A glutamate on one of the target's helices sits between two antibody arginines, one from each chain, and forms a salt bridge with both. The target is a phage tail assembly chaperone from Veillonellaceae, and the binder is an antibody Fv.

Target sequence: MEQSLSGFMREDFLKKEVVTYIASKKFKDEQGEPISWEIQVLSNKEVQKIIDRNTKLSPMNGAVKQYKKELNSERVYLEMALKAIIYPNLNDEQLQRFYGTIGAEDTLKAMLNPGELTDLMLAVQEACGYNVGMKEEIKHVKNC

Starting Fv: VH: EVKLQESGPSLVKPSQTLSLTCSVTGDSRRIYVWSWIRQFPGNRLEYMGFVSISGDTLYNPSLKSRISITRDTSKNQYYLDLNSVTTEDTAVYYCANQRPTYWGQGTTVTVSS VL: DIELTQSPATLSVTPGNSVSISCRASQSLELMFGYHLLFWYQQKSHESPRLLIKYATTLLSGIPSRFSGSGSGTDFTLSINSVETEDLAVYFCQQGLEFLRTFGGGTKLEIK

Modelled complex:
Amino acid sequence: MEQSLSGFMREDFLKKEVVTYIASKKFKDEQGEPISWEIQVLSNKEVQKIIDRNTKLSPMNGAVKQYKKELNSERVYLEMALKAIIYPNLNDEQLQRFYGTIGAEDTLKAMLNPGELTDLMLAVQEACGYNVGMKEEIKHVKNC
Amino acid sequence: EVKLQESGPSLVKPSQTLSLTCSVTGDSRRIYVWSWIRQFPGNRLEYMGFVSISGDTLYNPSLKSRISITRDTSKNQYYLDLNSVTTEDTAVYYCANQRPTYWGQGTTVTVSS
Amino acid sequence: DIELTQSPATLSVTPGNSVSISCRASQSLELMFGYHLLFWYQQKSHESPRLLIKYATTLLSGIPSRFSGSGSGTDFTLSINSVETEDLAVYFCQQGLEFLRTFGGGTKLEIK
């Protein structure tokens, strides 16, 4: 047992990539510059959990004991975005009180118009390399 | 503001590897997909593929095992390698981001003996 | 992959007249909220493409208001009202629904 696994076990391998992203130009800092949001790249495990809870079995028309998986793609896009946003903290009670909302989803929808929200959801998909709404296969390539 | 700039040879011989570099300046943290697009004589655009910040790649099936897209985050650069070129690979090559919304200015590559 | 069929291939127009360019997708480009992942680009001679319209209808900041986009599902249109000589370019549609982006074949707008 002399082969070391240390080359596979650096602490930085557990860190998620974080992307800065301007979700809306209306949110400005004290210098008048648009505030960058911080968006983390989700792990394969996190994405799979979101997919699994938004997938259900449905009977095929006229087919006995035949089922198909139905994926709620819009829900997966939204849940991935909610999980990926680390700044602003959408679960912050002061932020939610300001928008008069309960929970991260309602807060996000109050902060962004539909176009901005769509753009953000697509950005999360692109950053994660995962297109839930399309049956694309993407090879995972590690550059370690 | 983000700027993308292609560099590399303008002439490549058939059967050789075309290697291009994209240099990214400005706020590069807003780029999370690094892609290559080419434009043939006659204006047709072809999306060649990308590498994402997660390390995933997607390559156009028409290019299959001939294409490789890689990045060097320490240099703010990413690269296109296209193997075994033919005269049909003569095009203007653009580096671009995820949508794309940012494009480089393009570099003309001619494949000729 | 998603094929985009763009027509016509060439338009010739007198300045001040209006034109329409068609883009047809092989499948619906709708994602959610009525947004369609269809984009329009302008490419002038010796330049890289410039994004004019995102999500089929949303005009980008700094683009003249004579440009507009319309359509839904699989059928989309770029309209240029009162064409100006500076609009001489090739126009492309592009789909953003699949990660493998695809482009229409382009429409060359010529000024008489």

All structures and binding changes here are computed, and none is confirmed by experiment. Numbering runs sequentially along each chain. Binder residues are marked heavy-chain or light-chain, and unmarked ones, like that glutamate, E126, belong to the target.

The first variant is light-chain L31F/M32V. The leucine rests on Y77 and L122, the methionine on E74, Y77 and M121. With these swaps, the binder is predicted to hold the target more tightly, and both are kept. The new residues retain those partners, both add T118, and the ring also reaches M121. Together they probably fill this largely hydrophobic patch better.

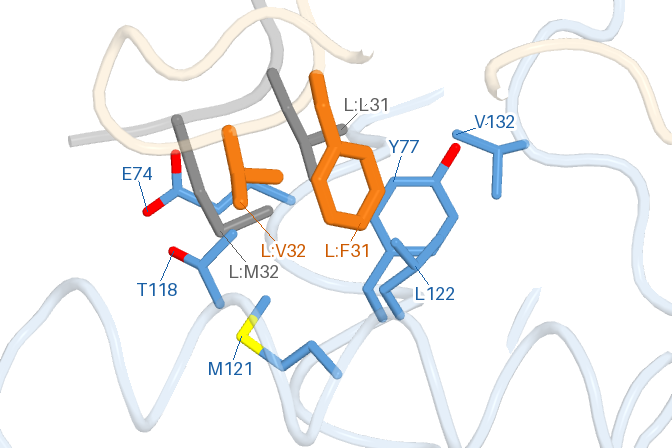
Light-chain L31F/M32V beside Y77, T118, M121 and L122, with old side chains gray, new ones orange and target residues blue. Only one of the repeated predictions is pictured each time, with dashes for its possible hydrogen bonds; the discussion ignores those that don't recur across predictions.

Light-chain F33M replaces a ring lying against E74, L117 and M121. In a word, the prediction is neutral, so the best design so far stands. Methionine touches P114 and L117, apparently trading one nonpolar fit for another.

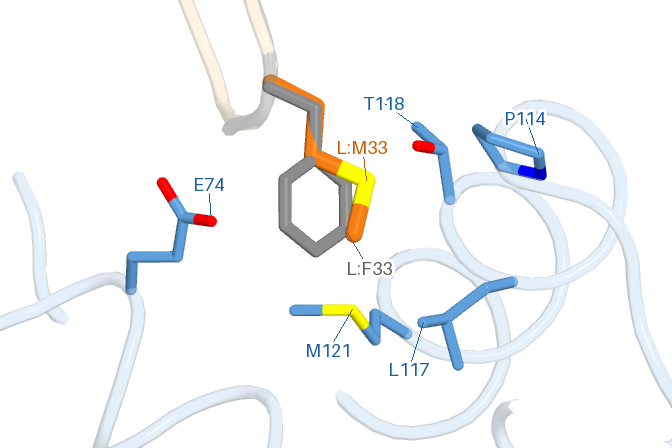
Light-chain F33M near E74, P114, L117 and M121.

Light-chain K54R/Y55A changes two partners of D119: a framework lysine that salt-bridges it, and a tyrosine that hydrogen-bonds to it while covering T118 and L122. Predicted affinity falls sharply, and the pair is dropped. No reliable pose emerges to explain why. Losing the ring is a plausible cause, though the arginine may contribute.

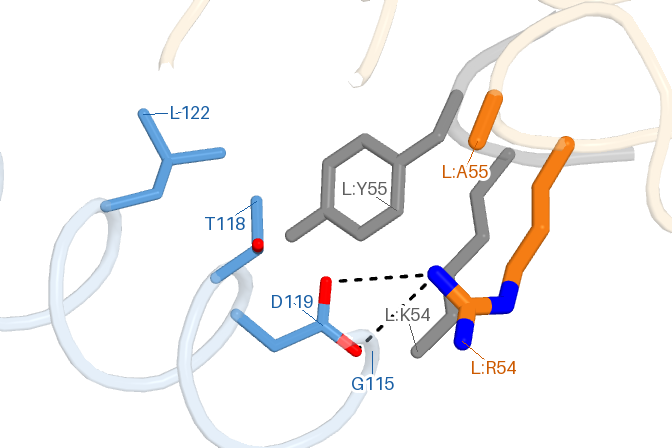
Light-chain K54R/Y55A with G115, T118, D119 and L122.

Heavy-chain V33M lengthens a side chain that only grazes E126. With this swap, the modelled binder grips more tightly, and it becomes the best design so far. Methionine settles against E126, and heavy-chain Y32 gains a hydrogen bond to the T20 backbone. The extra reach likely closes a gap beside the glutamate.

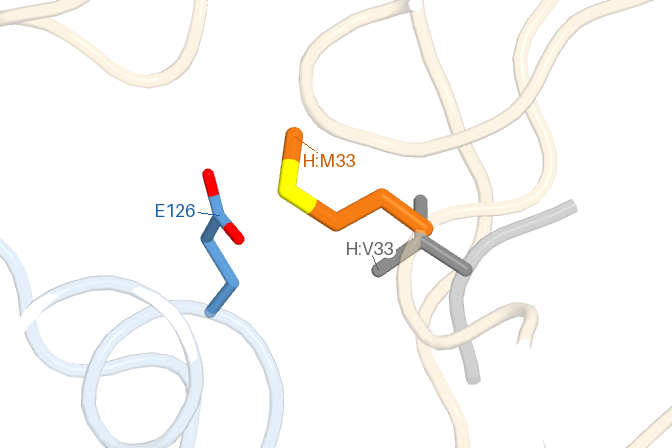
Heavy-chain V33M next to E126.

Heavy-chain Q98H alters another residue pressed against E126. The computed verdict is worse, so glutamine stays. Histidine hardly reaches the glutamate, perhaps because a rigid ring cannot follow the flexible glutamine's path.

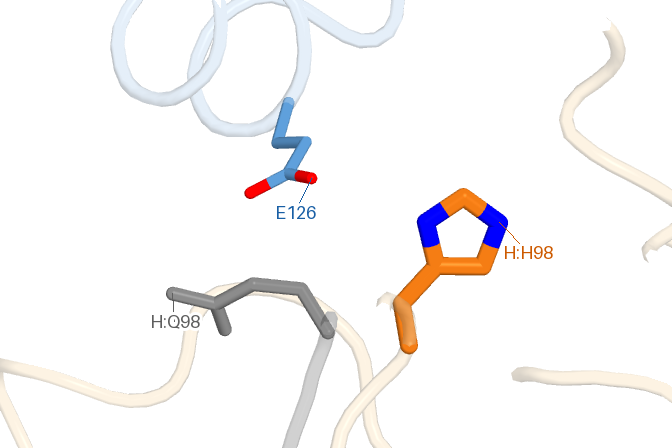
Heavy-chain Q98H next to E126.

Heavy-chain R29Y acts on an arginine that lies along the target strand at V19 and T20, pairing backbone to backbone with T20. Expected affinity drops steeply, and the swap is discarded. The pose shifts: tyrosine takes over I22 from heavy-chain R30, heavy-chain I31 moves in, and heavy-chain Y32 loses V19 and T20. The ring seems to pull the loop out of register with the strand.

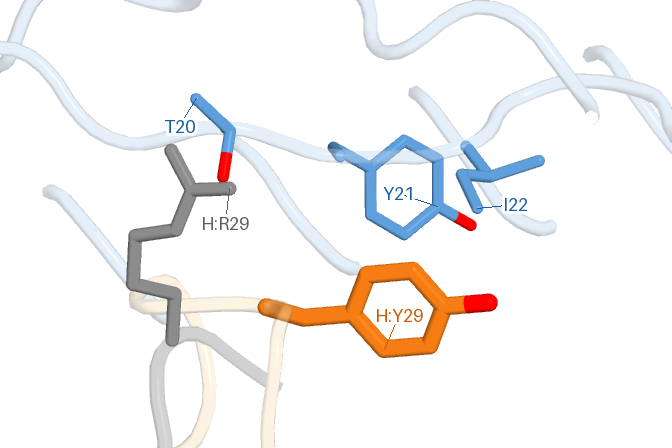
Heavy-chain R29Y by T20, Y21 and I22, with the old binder laid onto the new pose.

The next variant pairs heavy-chain R30N with light-chain F99L. The arginine touches I22 and hydrogen-bonds to S36, while the phenylalanine covers E126 and G129 through N131. With both swaps, predicted binding is about as tight as before, and neither is adopted. Asparagine hydrogen-bonds with the backbone at T20 and I22, and leucine keeps the ring's partners, so gains probably offset losses.

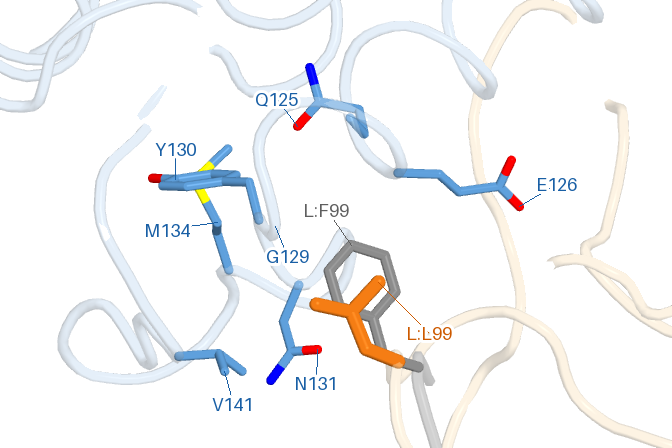
Light-chain F99L among E126, G129, Y130 and N131.

Light-chain F33M/Y35F again replaces the ring on E74, L117 and M121, along with a tyrosine that touches P114 and T118 and hydrogen-bonds to the G115 backbone. The prediction amounts to a tie, so nothing carries forward. Methionine meets P114 and L117, and the new phenylalanine lies over P114, G115 and T118 without the hydrogen bond. This suggests the hydroxyl adds little.

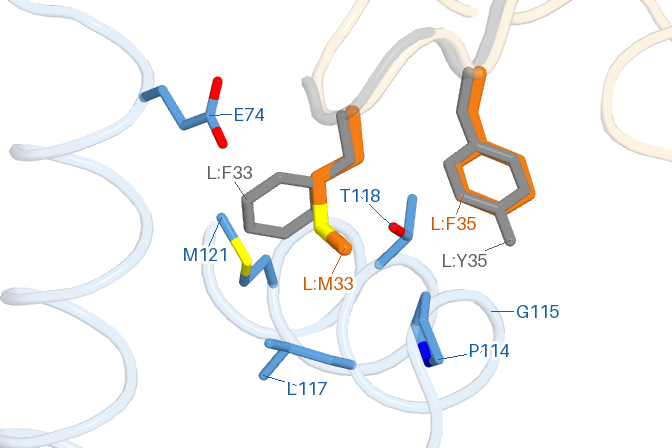
Light-chain F33M/Y35F around P114, G115, L117 and T118.

Light-chain F31V shrinks the residue spanning Y77, T118 and L122. Computed affinity is far lower, and phenylalanine remains. The variant has no dependable pose, so its contacts cannot be read. Leucine and phenylalanine both reach from Y77 to L122, and valine may simply be too short.

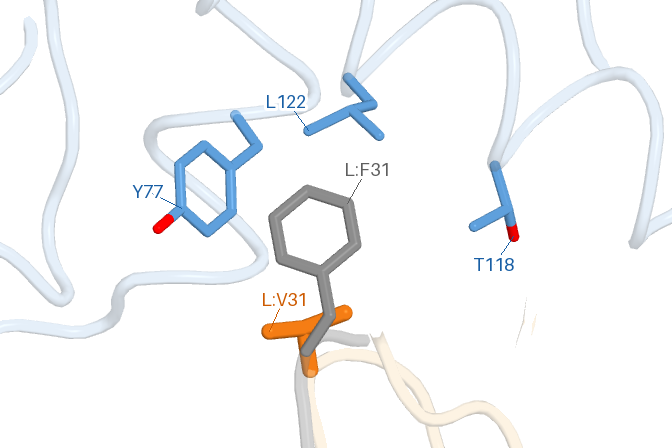
Light-chain F31V laid onto the earlier design's pose, beside Y77, T118 and L122.

Heavy-chain D56Y comes with light-chain K54A. The aspartate has no consistent partner, and the lysine salt-bridges D119. With this pair, the binder is expected to hold about equally well, leaving the best design so far unchanged. Tyrosine finds G129, while alanine gives up the bridge. Either that bridge is worth little or new contacts compensate.

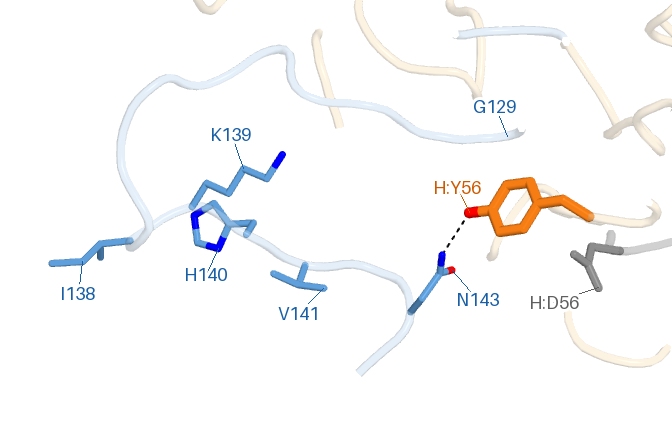
Heavy-chain D56Y with G129, I138, K139 and V141.

Light-chain F33M/Y55F changes the ring on E74, L117 and M121, plus the tyrosine that hydrogen-bonds to D119 and leans on L122. In a word, the prediction is better, and both swaps carry forward. Methionine takes P114 and L117, and phenylalanine covers T118, D119 and L122. Farther off, heavy-chain F50 gains Y130, and heavy-chain S52 and S54 hydrogen-bond to N131. The methionine was neutral earlier, which hints that removing the hydroxyl helps, but that swap is never tested alone.

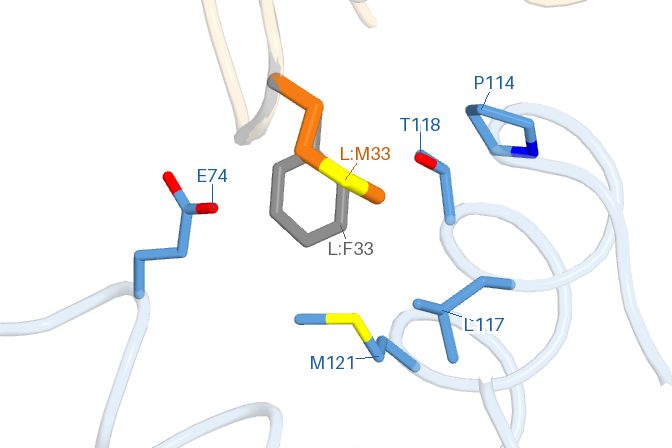
Light-chain F33M amid E74, P114, L117 and M121.

Heavy-chain D56S and light-chain F99H alter two residues now touching Y130, with the phenylalanine also meeting Q125, G129 and K135. Predicted affinity declines, and both are set aside. Serine makes no lasting contact, and heavy-chain F50 loses Y130. Histidine hydrogen-bonds to the Y130 backbone, which apparently does not repay the lost packing.

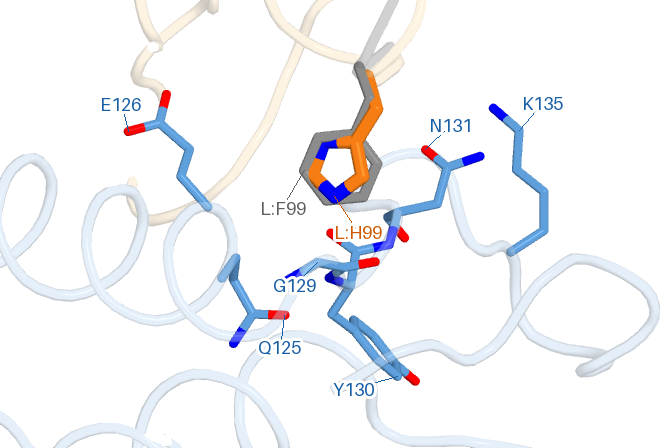
Light-chain F99H near Q125, G129, Y130 and N131.

Heavy-chain R30I is combined with light-chain M33F. The arginine hydrogen-bonds to T20 and S36 and rests on I22, and the methionine touches P114 and L117. With these swaps, modelled binding is much weaker, so neither is kept. The restored ring regains its former partners, but isoleucine merely brushes T20, and heavy-chain Y32 lets go of the strand. Losing polar anchors, which asparagine could still supply, is a likely cause, though the two swaps' effects cannot be separated.

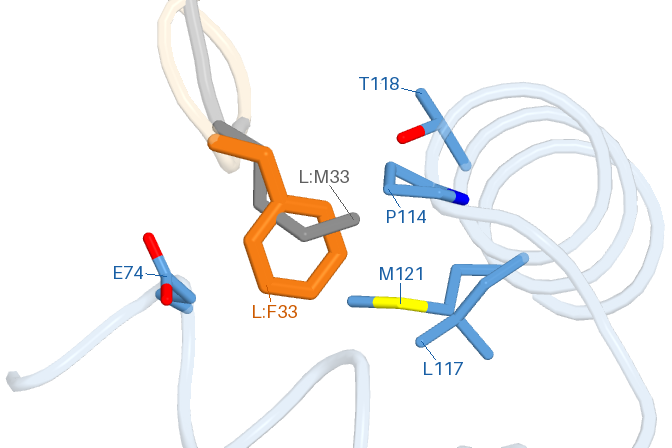
Light-chain M33F beside E74, P114, L117 and M121.

Heavy-chain I53W accompanies light-chain L97K. The isoleucine nestles among E17, V41 and A127, and the leucine's backbone hydrogen-bonds to K135. The computed result is worse, and the best design so far stands. Tryptophan reaches V19, and the lysine's backbone bonds to N131, while heavy-chain F50, S52 and S54 lose their hold on Y130 and N131. The bulky indole may displace its own loop, or the light-chain loop may compete for N131.

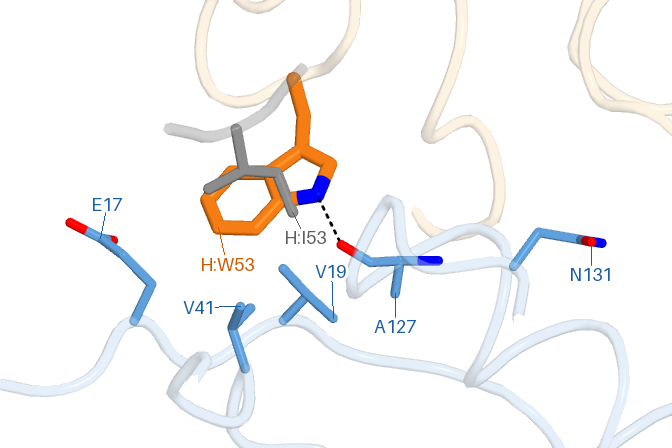
Heavy-chain I53W among E17, V19, V41 and A127.

Heavy-chain Y32F/L58Q changes a tyrosine that contacts V19, A123, E126 and A127 and hydrogen-bonds to the T20 backbone, plus a leucine on Y130. Predicted affinity is roughly maintained, and the pair is not adopted. Phenylalanine loses the bond but adds Y21, and glutamine leaves Y130. The heavy-chain bonds to N131 also vanish, so the contacts do not fully explain the tie.

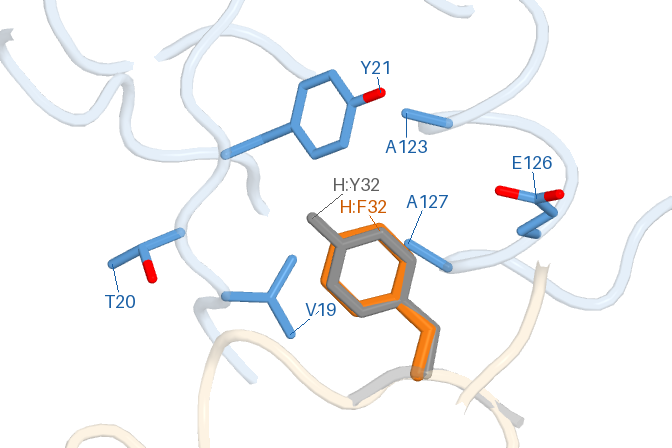
Heavy-chain Y32F with V19, T20, Y21, A123 and E126.

The best design overall carries heavy-chain V33M and light-chain L31F/M32V/F33M/Y55F. Its interface is confidently modelled, and it is predicted to bind far better than the starting Fv.

Final Fv: VH: EVKLQESGPSLVKPSQTLSLTCSVTGDSRRIYMWSWIRQFPGNRLEYMGFVSISGDTLYNPSLKSRISITRDTSKNQYYLDLNSVTTEDTAVYYCANQRPTYWGQGTTVTVSS VL: DIELTQSPATLSVTPGNSVSISCRASQSLEFVMGYHLLFWYQQKSHESPRLLIKFATTLLSGIPSRFSGSGSGTDFTLSINSVETEDLAVYFCQQGLEFLRTFGGGTKLEIK

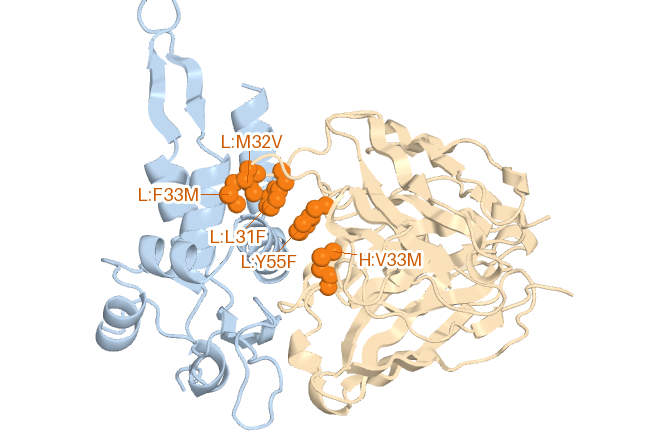
The whole final complex, with the target pale blue, the binder pale orange and side chains that differ from the start as orange spheres.

Against this target, the predictions favor hydrophobic cover over Y77 and the helix from P114 to L122: phenylalanines at light-chain 31 and 55, with valine and methionine at light-chain 32 and 33. Around E126, they favor heavy-chain M33 and Q98, flexible side chains long enough to reach it, alongside salt bridges from heavy-chain R99 and light-chain R101, which are never varied. The strand from V19 to I22 suits arginine at heavy-chain 29 and a polar residue at heavy-chain 30, while Y130 appears to prefer a nonpolar neighbor at light-chain 99.

The predictions argue against valine at light-chain 31, tyrosine at heavy-chain 29 and histidine at heavy-chain 98. Less certainly, because the evidence comes from paired swaps, they also discourage alanine at light-chain 55, isoleucine at heavy-chain 30 and tryptophan at heavy-chain 53.